Interviewer: The target is a DUF3240 domain-containing protein from a Spirochaetaceae bacterium, possibly just one domain of it: MDVTRTEIIANRALEEDIIERLREHGVPPLYTKVPAVHGAGSSGERHGDHVWPEENVLFLFYTDGAVARTIVDVVRSIKRQYPDTGVKLYQYQVDAIVL

The starting antibody Fv, numbered sequentially along each chain, is: VH: QVQLQESGPGLVKPSETLSLTCTVSGGSLDPDADTLGWIRQPPGKGLEWIGSILFSGLAFYNPSLKSRVTISVDTSKNQFSLKMNSMTAADTAVYYCARIRLKLRPGRGELTPVFEQYWGQGTLVTVSS VL: QSALTQPPSVSGAPGQRVAISCTGSSANIGEWPYVHWYQQLPRTAPKLLIYGNSKRASGVPDRFSGSQSGTSASLVITGLQPEDEADYFCQSYDLSLRAKVFGTGTKVTVL

Backbone model:
């Protein structure tokens, strides 16, 4: 069984947008979220008329290849819309071990 | 502001291919926040999602229709298209295009997601032998 | 046929409360539900009322509210007014069908 692990590290301000866009495109709600992950720097960033929070969120997905491609496309669209905000995405193939 | 308009034939013969175009006009579209969808409604009945497309060309289809449906985008003309093969009387319906927009709105120190949908007026397509 | 079932009709007098149920399954209104509601006035396109279970779309009066429990969702209209006479549809995503699915529709009649 081919399983793709997708990791998204994104500014917390993008959390709801990521979730809503993924839900609109039929990504199964089978993910693990790690809230309140801190990165480099201690002060908020200013982007236009607002301040981005310092905190990041980490999403972990284990899906088939088609869903994994959907996640990549959605996150790319978000990164293009909010280019000043840090968004990182990593993928690799994994084995699902039946216990 | 932003308006969606369906265009295409109102009458299609059985077994032929339906081709519809949705033209988006007025205001700016956001290629990264907007998704266009196609939905149909048989007269006096409920709504059925046909499929959706992103400006990148990535399309999503209702699996019950996927074998005979193609959705495409022409970004140079700000248009999206629906092609449906092998039409039957059961395909008689009002066909709508719709725009789904997800974006963040600035606030005091944080951003709030905004979810918007706009629909075209719909176009009746009759399949008649 | 439809994965989301609604009563065919409900009615109420002006000023009263009506509720519209949307009955689904774990595959469509399950552990992480994401239900939208639409109003369709006669001879018009559907209009979004409620998104994401309970959030009101822009310009929608707060007499419209949405909720979800278990594998069902509900749209409630309080202070019913004559202009609320319309068809109402729920919508979700069905993980088993891999499709957006609409409810069977409910006609609201104002007496």
């Amino acid at each position: 069984m081919d399983v793709t692990r997708t990791e998204i590290i994104a500014n917390r301000a993008l959390e709801e947008d990521i979730i809503e866009r993924l839900r609109e495109h039929g990504v199964p709600p089978l993910y693990t979220k790690v809230p309140a992950v801190h990165g480099a720097g201690s002060s908020g960033e200013r982007h236009g008329d607002h301040v981005w929070p310092e905190e990041n969120v980490l999403f972990l997905f284990y899906t088939d290849g088609a869903v994994a491609r959907t996640i990549v496309d959605v996150v790319r669209s978000i990164k293009r819309q909010y280019p000043d905000t840090g968004v990182k995405l990593y993928q690799y193939q994994v084995d699902a071990i039946v216990l | 502001q932003v308006q969606l308009q369906e265009s295409g034939p109102g009458l299609v013969k059985p077994s032929e291919t339906l081709s519809l175009t949705c033209t988006v006009s007025g205001g700016s579209l956001d290629p990264d926040a907007d998704t266009l969808g196609w939905i149909r409604q048989p007269p006096g009945k409920g709504l059925e999602w046909i499929g959706s497309i992103l400006f990148s060309g990535l399309a999503f289809y209702n699996p019950s229709l996927k074998s005979r449906v193609t959705i495409s985008v022409d970004t140079s003309k700000n248009q999206f298209s629906l092609k449906m093969n092998s039409m039957t009387a059961a395909d008689t319906a009002v066909y709508y295009c719709a725009r789904i927009r997800l974006k963040l709105r600035p606030g005091r120190g944080e951003l709030t997601p905004v979810f918007e949908q706009y629909w075209g007026q719909g176009t009746l397509v009759t399949v008649s032998s | 046929q439809s994965a989301l079932t609604q009563p065919p009709s409900v009615s109420g007098a002006p000023g009263q409360r009506v509720a519209i149920s949307c009955t689904g399954s774990s595959a469509n209104i399950g552990e992480w539900p994401y239900v939208h509601w639409y109003q369709q006035l006669p001879r018009t396109a559907p209009k979004l009322l409620i998104y994401g279970n309970s959030k009101r779309a822009s310009g929608v009066p707060d007499r419209f509210s949405g909720s979800q429990s278990g594998t069902s969702a509900s749209l409630v209209i309080t202070g019913l007014q004559p202009e609320d006479e319309a068809d109402y549809f729920c919508q979700s995503y069905d993980l088993s069908l891999r499709a957006k699915v609409f409810g069977t529709g409910t006609k609201v009649t104002v007496l």

What does the site look like?

Designer: It is mostly helical. The heavy-chain CDR-H3 loop lies along the target's charged stretch from Glu16 to Glu24 and reaches its His50, Trp52 and Tyr82. CDR-H2 covers target His25, Thr70 and Asp73, while the light chain meets target Glu20, Arg23, Glu24 and the following loop. All structures and outcomes here are computed, and none has experimental support.

Interviewer: The first trial is heavy-chain Glu110Lys. What happens?

Designer: Computed binding goes up, and this becomes the parent sequence, the running best on which trials build. Neither side chain holds a steady contact, though light-chain Tyr34 gains a hydrogen bond to target Glu20. Losing a negative charge may suit this acid-rich site.

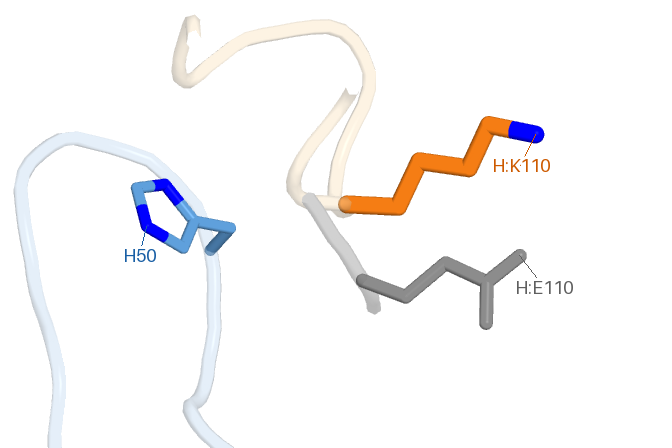
Heavy-chain Glu110Lys near target His50, with the old side chain gray, the new one orange and target residues blue. Here and below, any dashes link polar atoms that lie close in one sampled model; some don't hold up in repeat predictions, and the text doesn't count them.

Interviewer: What about heavy-chain Thr35Ser + Leu54Phe + Lys110Arg + Leu111Phe?

Designer: That is far inferior by the score, with no reliable placement on the target. In the parent sequence, heavy-chain Thr35 and Leu54 both touch target His25, and heavy-chain Leu111 rests on target His50 and Trp52. Either patch could be disturbed, so no single mutation can be blamed.

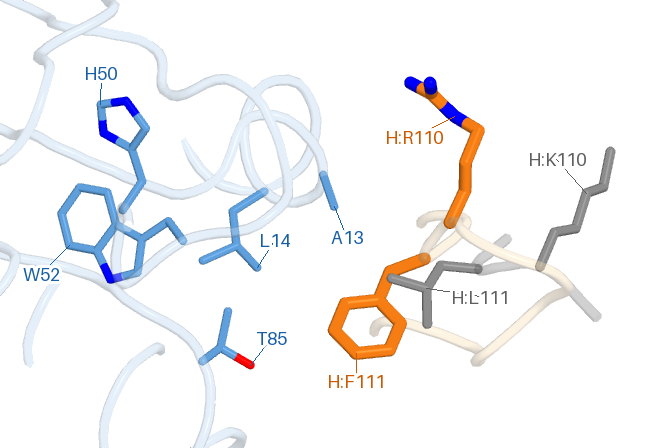
Heavy-chain Leu111Phe + Lys110Arg with target Ala13, His50 and Trp52.

Interviewer: And light-chain Trp32Phe?

Designer: Computed binding is essentially unchanged, so the parent sequence stays. Phenylalanine still lies against target Pro29, though the backbone hydrogen bond to target Arg23 goes. The smaller ring seems adequate.

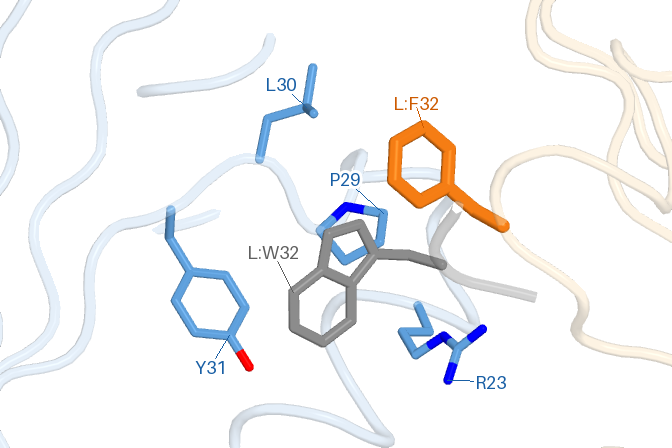
Light-chain Trp32Phe with target Arg23 and Pro29.

Interviewer: How does heavy-chain Leu54Lys fare?

Designer: It is predicted to destabilize the complex severely. Leucine sits against target His25, whereas the lysine variant has no trustworthy pose. A charge may be hard to accommodate here, even with target Asp73 nearby.

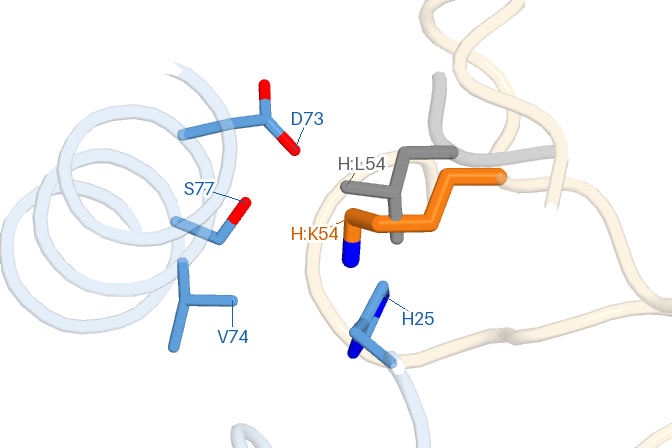
Heavy-chain Leu54Lys with target His25, Asp73, Val74 and Ser77.

Interviewer: What does heavy-chain Phe115Thr do?

Designer: Computed binding drops sharply. The ring lies against target Glu24, a contact threonine doesn't keep. Heavy-chain Leu102 also loses target Glu20, and heavy-chain Pro106 loses target His50, suggesting that the ring helps support the whole loop.

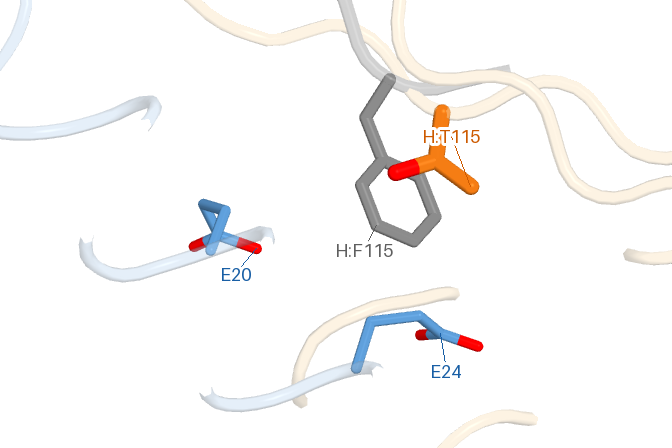
Heavy-chain Phe115Thr with target Glu20 and Glu24.

Interviewer: Take heavy-chain Ala33Lys + Lys110Met + Leu111Asp with light-chain Trp32Leu.

Designer: By the score it is far inferior, and its pose is uncertain. Aspartate replaces the leucine against target His50 and Trp52, lysine arrives near target Arg21, and the ring on target Pro29 disappears. Any of these might contribute.

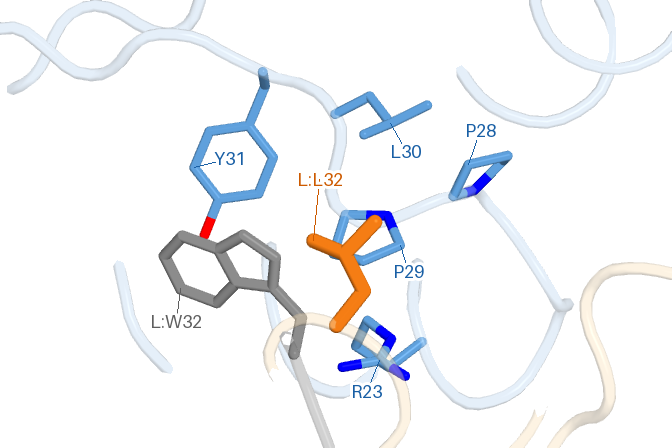
Light-chain Trp32Leu, laid onto the earlier design's pose, with target Arg23, Pro28 and Pro29.

Interviewer: What about heavy-chain Leu102Phe?

Designer: It is predicted to stabilize the complex and becomes the parent sequence. Leucine touches target Glu20 and Arg21; phenylalanine adds Glu24, and its backbone hydrogen bond moves from target Arg21 to Gln81. Heavy-chain Leu111 gains target Ala13, while light-chain Tyr34 loses its hydrogen bond to target Glu20. Long charged side chains have nonpolar stems, which a broad ring probably covers better.

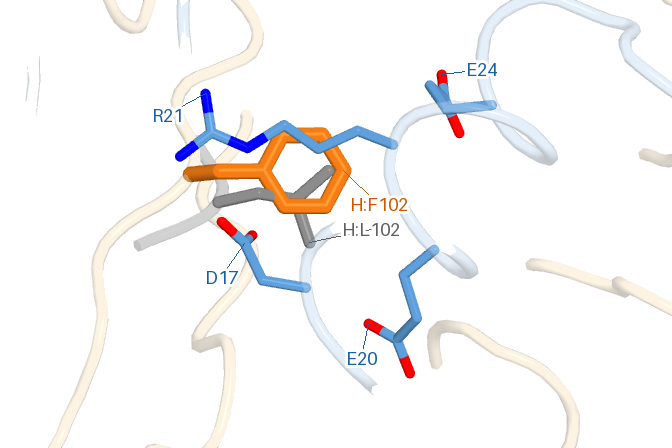
Heavy-chain Leu102Phe with target Glu20, Arg21 and Glu24.

Interviewer: Now heavy-chain Lys103Tyr + Leu111Tyr + Pro113Leu with light-chain Pro33Gly?

Designer: This is superior by the score, and all four mutations enter the parent sequence. Heavy-chain Leu113 spans target Glu16, Asp17 and Glu20, where proline reaches only Glu16. Heavy-chain Tyr111 trades target Ala13 for His50 and keeps Trp52, while heavy-chain Tyr103 only grazes the target. Light-chain Gly33 makes a backbone hydrogen bond to target Arg23, and light-chain Tyr34 regains its bond to target Glu20, though heavy-chain Leu104 loses target Asp17. The credit can't be divided.

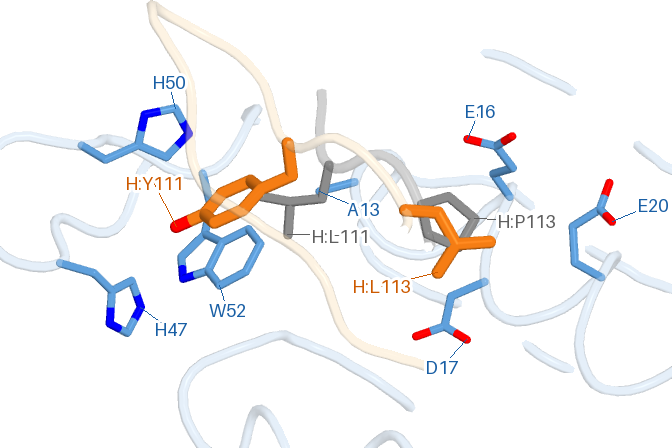
Heavy-chain Leu111Tyr + Pro113Leu with target Glu16, Asp17, Glu20, His50 and Trp52.

Interviewer: And heavy-chain Leu104Gln?

Designer: Computed binding goes down. Glutamine keeps leucine's contacts with target Tyr82 and adds hydrogen bonds to target Asp17 and the Ala13 backbone, but heavy-chain Ile100 loses target Glu24. The new bonds may not repay the cost of taking polar groups out of water.

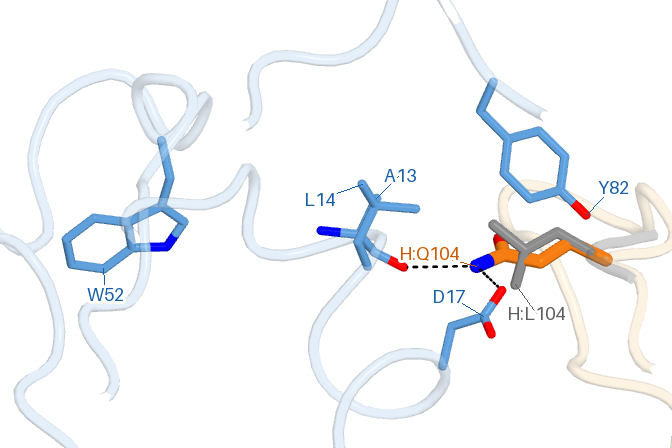
Heavy-chain Leu104Gln with target Ala13, Asp17 and Tyr82.

Interviewer: What comes of heavy-chain Phe60Ser?

Designer: The mutation is predicted to destabilize the complex. Phenylalanine bridges target His25 and Thr70, and serine, presumably too short, holds neither. Heavy-chain Leu54 picks up target Asp73, but light-chain Tyr34 loses packing against target Glu20.

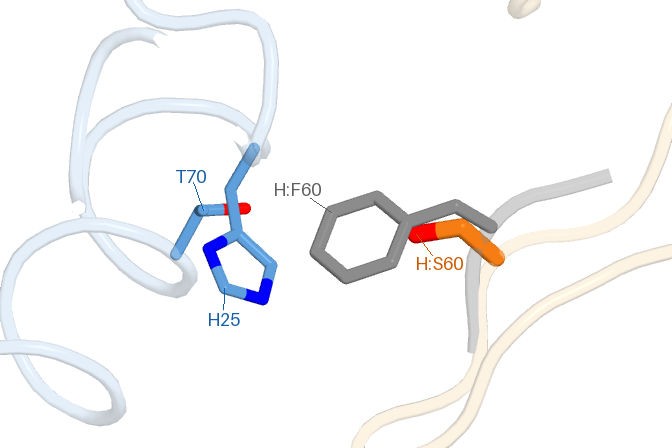
Heavy-chain Phe60Ser with target His25 and Thr70.

Interviewer: How about light-chain Lys100Tyr?

Designer: Computed binding falls steeply. Lysine's salt bridge to target Glu24 gives way to hydrogen bonds with the target backbone at Glu24, His25 and Gly26. With so much of the antibody surrounding that glutamate, a positive partner probably matters more.

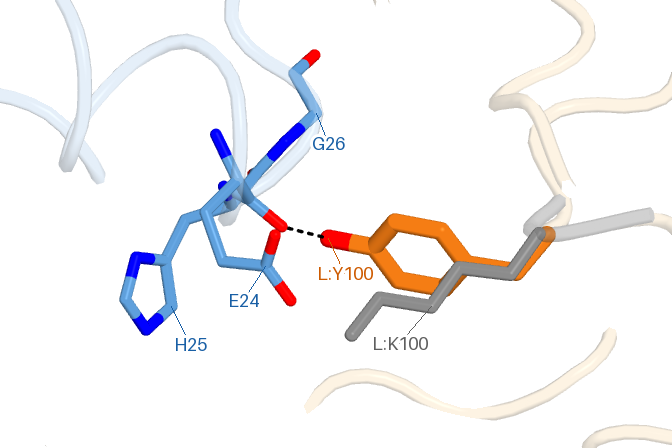
Light-chain Lys100Tyr with target Glu24, His25 and Gly26.

Interviewer: And heavy-chain Phe102Arg?

Designer: It is far inferior by the score. In place of the ring's packing, arginine forms salt bridges with target Asp17 and Glu24, but it also comes close to the positive target Arg21. The pose shifts, with heavy-chain Thr35 losing target His25 and heavy-chain Ser56 losing its bond to target Asp73. A neutral ring seems to suit these mixed charges better.

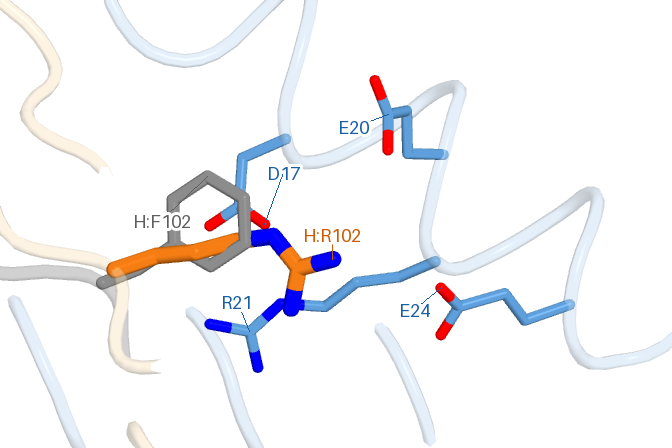
Heavy-chain Phe102Arg, with the old binder laid onto the new pose, beside target Asp17, Arg21 and Glu24.

Interviewer: Consider heavy-chain Phe102Leu + Leu113Met with light-chain Tyr34Phe + Leu95Ser.

Designer: Together they are predicted to destabilize the complex greatly. Heavy-chain Met113 keeps leucine's contacts, but heavy-chain Leu102 gives up target Glu24. Light-chain Phe34, lacking the hydroxyl, loses target Glu20 and Glu24, and light-chain Ser95 lets go of target Pro28. The light-chain backbone bonds to target Arg23 also vanish, so the loss may have several sources.

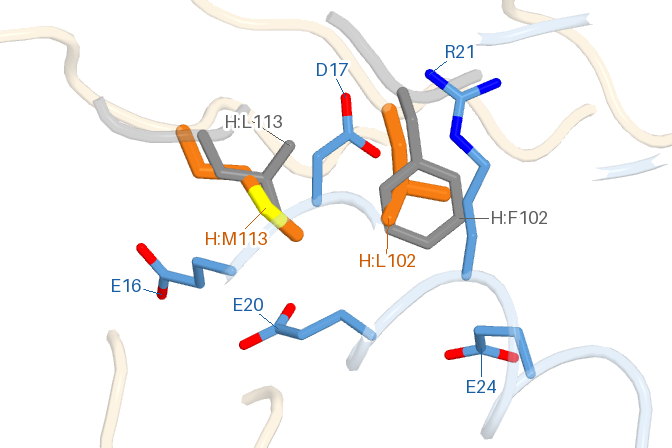
Heavy-chain Phe102Leu + Leu113Met with target Glu16, Asp17, Glu20, Arg21 and Glu24.

Interviewer: What does heavy-chain Phe60Leu give?

Designer: A design inferior by the score. Leucine retains target His25 but misses Thr70. Taken with the serine result, this suggests that the ring's reach matters as well as its nonpolar character.

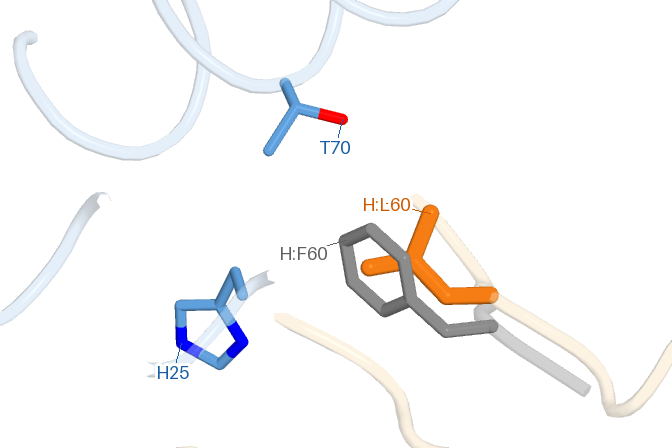
Heavy-chain Phe60Leu with target His25 and Thr70.

Interviewer: And heavy-chain Ala33Leu + Phe102Tyr + Leu113Met with light-chain Gly33Ala?

Designer: Computed binding goes down a long way. Heavy-chain Tyr102 and Met113 preserve the earlier packing, and heavy-chain Leu33 takes over target Gln81 from heavy-chain Asp32. Light-chain Ala33 and Trp32 lose their backbone bonds to target Arg23. That loop may need glycine's flexibility, but the mutation isn't tested alone.

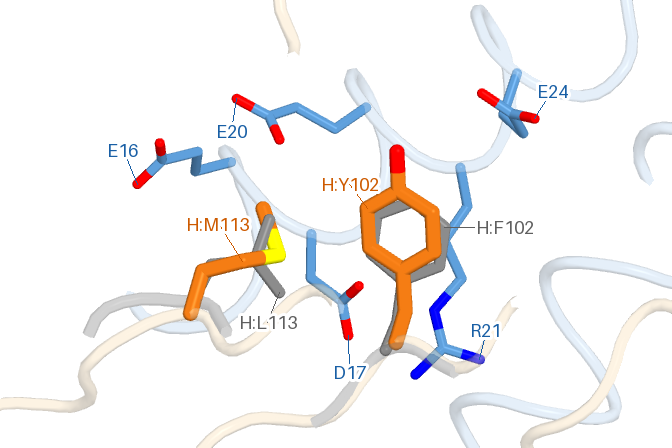
Heavy-chain Phe102Tyr + Leu113Met with target Glu16, Asp17, Glu20, Arg21 and Glu24.

Interviewer: What about heavy-chain Phe102Leu + Gly107Leu + Tyr111Lys + Leu113Pro?

Designer: The set is predicted to destabilize the complex markedly. On the heavy chain, Leu102 loses target Glu20, Pro113 keeps only target Glu16, and Lys111 swaps target His50 and Trp52 for a hydrogen bond to target Thr85. Position 107 has no lasting contact either way. Thinner packing overall is a likely explanation.

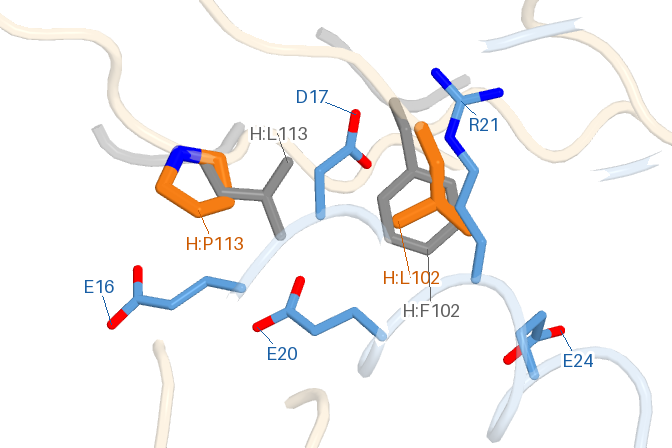
Heavy-chain Phe102Leu + Leu113Pro with target Glu16, Asp17, Glu20, Arg21 and Glu24.

Interviewer: Take heavy-chain Leu54Glu + Gly109Asn with light-chain Tyr34Glu + His36Phe.

Designer: By the score, that is far inferior. Light-chain Glu34 gains a salt bridge to target Arg23 but puts a like charge beside target Glu20, and light-chain Phe36 can't make histidine's hydrogen bond to target Glu24. Heavy-chain Glu54 bonds to target His25 and Ser77, while heavy-chain Thr35 and Ser56 lose their bonds. Heavy-chain Asn109 holds no contact. Repulsion and lost bonds may both contribute.

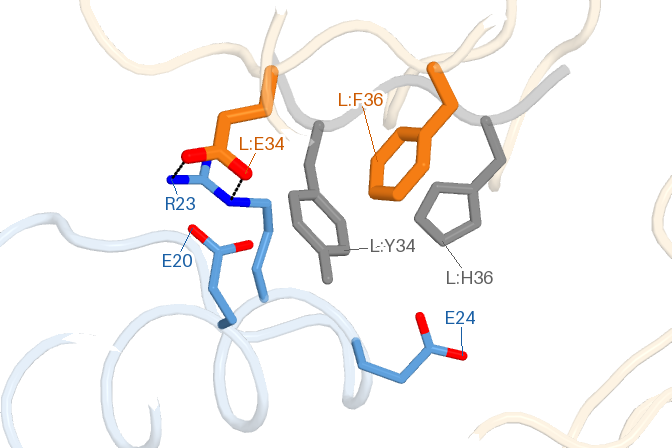
Light-chain Tyr34Glu + His36Phe with target Glu20, Arg23 and Glu24.

Interviewer: And heavy-chain Gly109Tyr?

Designer: It is about level by the score, so the parent sequence stays. Neither residue engages the target steadily, which probably explains why the added bulk matters so little.

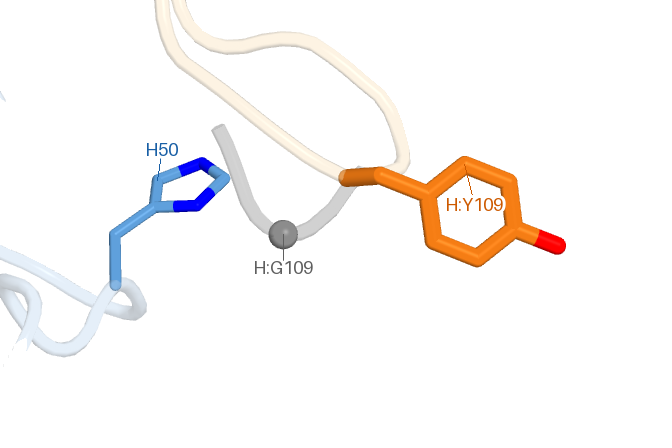
Heavy-chain Gly109Tyr near target His50.

Interviewer: Which design is best overall?

Designer: The one carrying heavy-chain Leu102Phe + Lys103Tyr + Glu110Lys + Leu111Tyr + Pro113Leu and light-chain Pro33Gly. Its computed binding is far above the starting antibody's, and its interface is predicted with confidence: VH: QVQLQESGPGLVKPSETLSLTCTVSGGSLDPDADTLGWIRQPPGKGLEWIGSILFSGLAFYNPSLKSRVTISVDTSKNQFSLKMNSMTAADTAVYYCARIRFYLRPGRGKYTLVFEQYWGQGTLVTVSS VL: QSALTQPPSVSGAPGQRVAISCTGSSANIGEWGYVHWYQQLPRTAPKLLIYGNSKRASGVPDRFSGSQSGTSASLVITGLQPEDEADYFCQSYDLSLRAKVFGTGTKVTVL

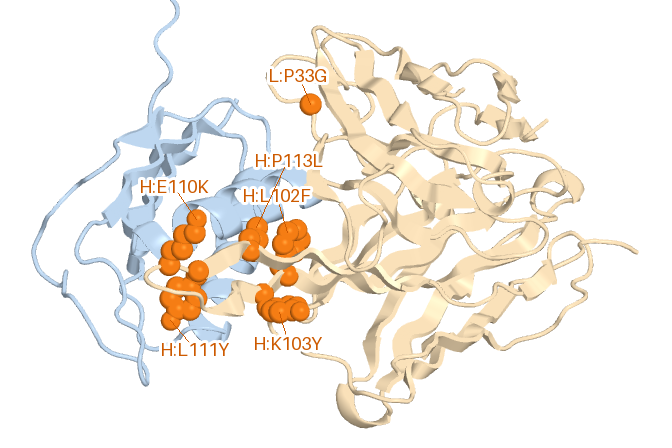
The whole final complex, with the target pale blue, the binder pale orange and side chains that differ from the start as orange spheres.

Interviewer: So what does this target want from a binder?

Designer: The predictions favor broad, neutral side chains across its charged helix. On the heavy chain, that means Phe102 over target Glu20, Arg21 and Glu24, and Phe115 against target Glu24. They also favor heavy-chain Leu54 at target His25, Phe60 spanning target His25 and Thr70, and Leu104 at target Tyr82. Target Glu24 appears to need a positive partner, light-chain Lys100.

Heavy-chain Tyr111 and Leu113 and light-chain Gly33, Tyr34 and His36 also carry the interface, though their evidence comes only from combined mutations. Heavy-chain Lys110 is preferred to glutamate, while heavy-chain 109 accepts tyrosine and light-chain 32 accepts phenylalanine.

The predictions argue against shrinking the rings at heavy-chain 60 or 115, putting a charge at heavy-chain 54 or 102, and giving up nonpolar packing or the salt bridge to target Glu24 merely to add hydrogen bonds.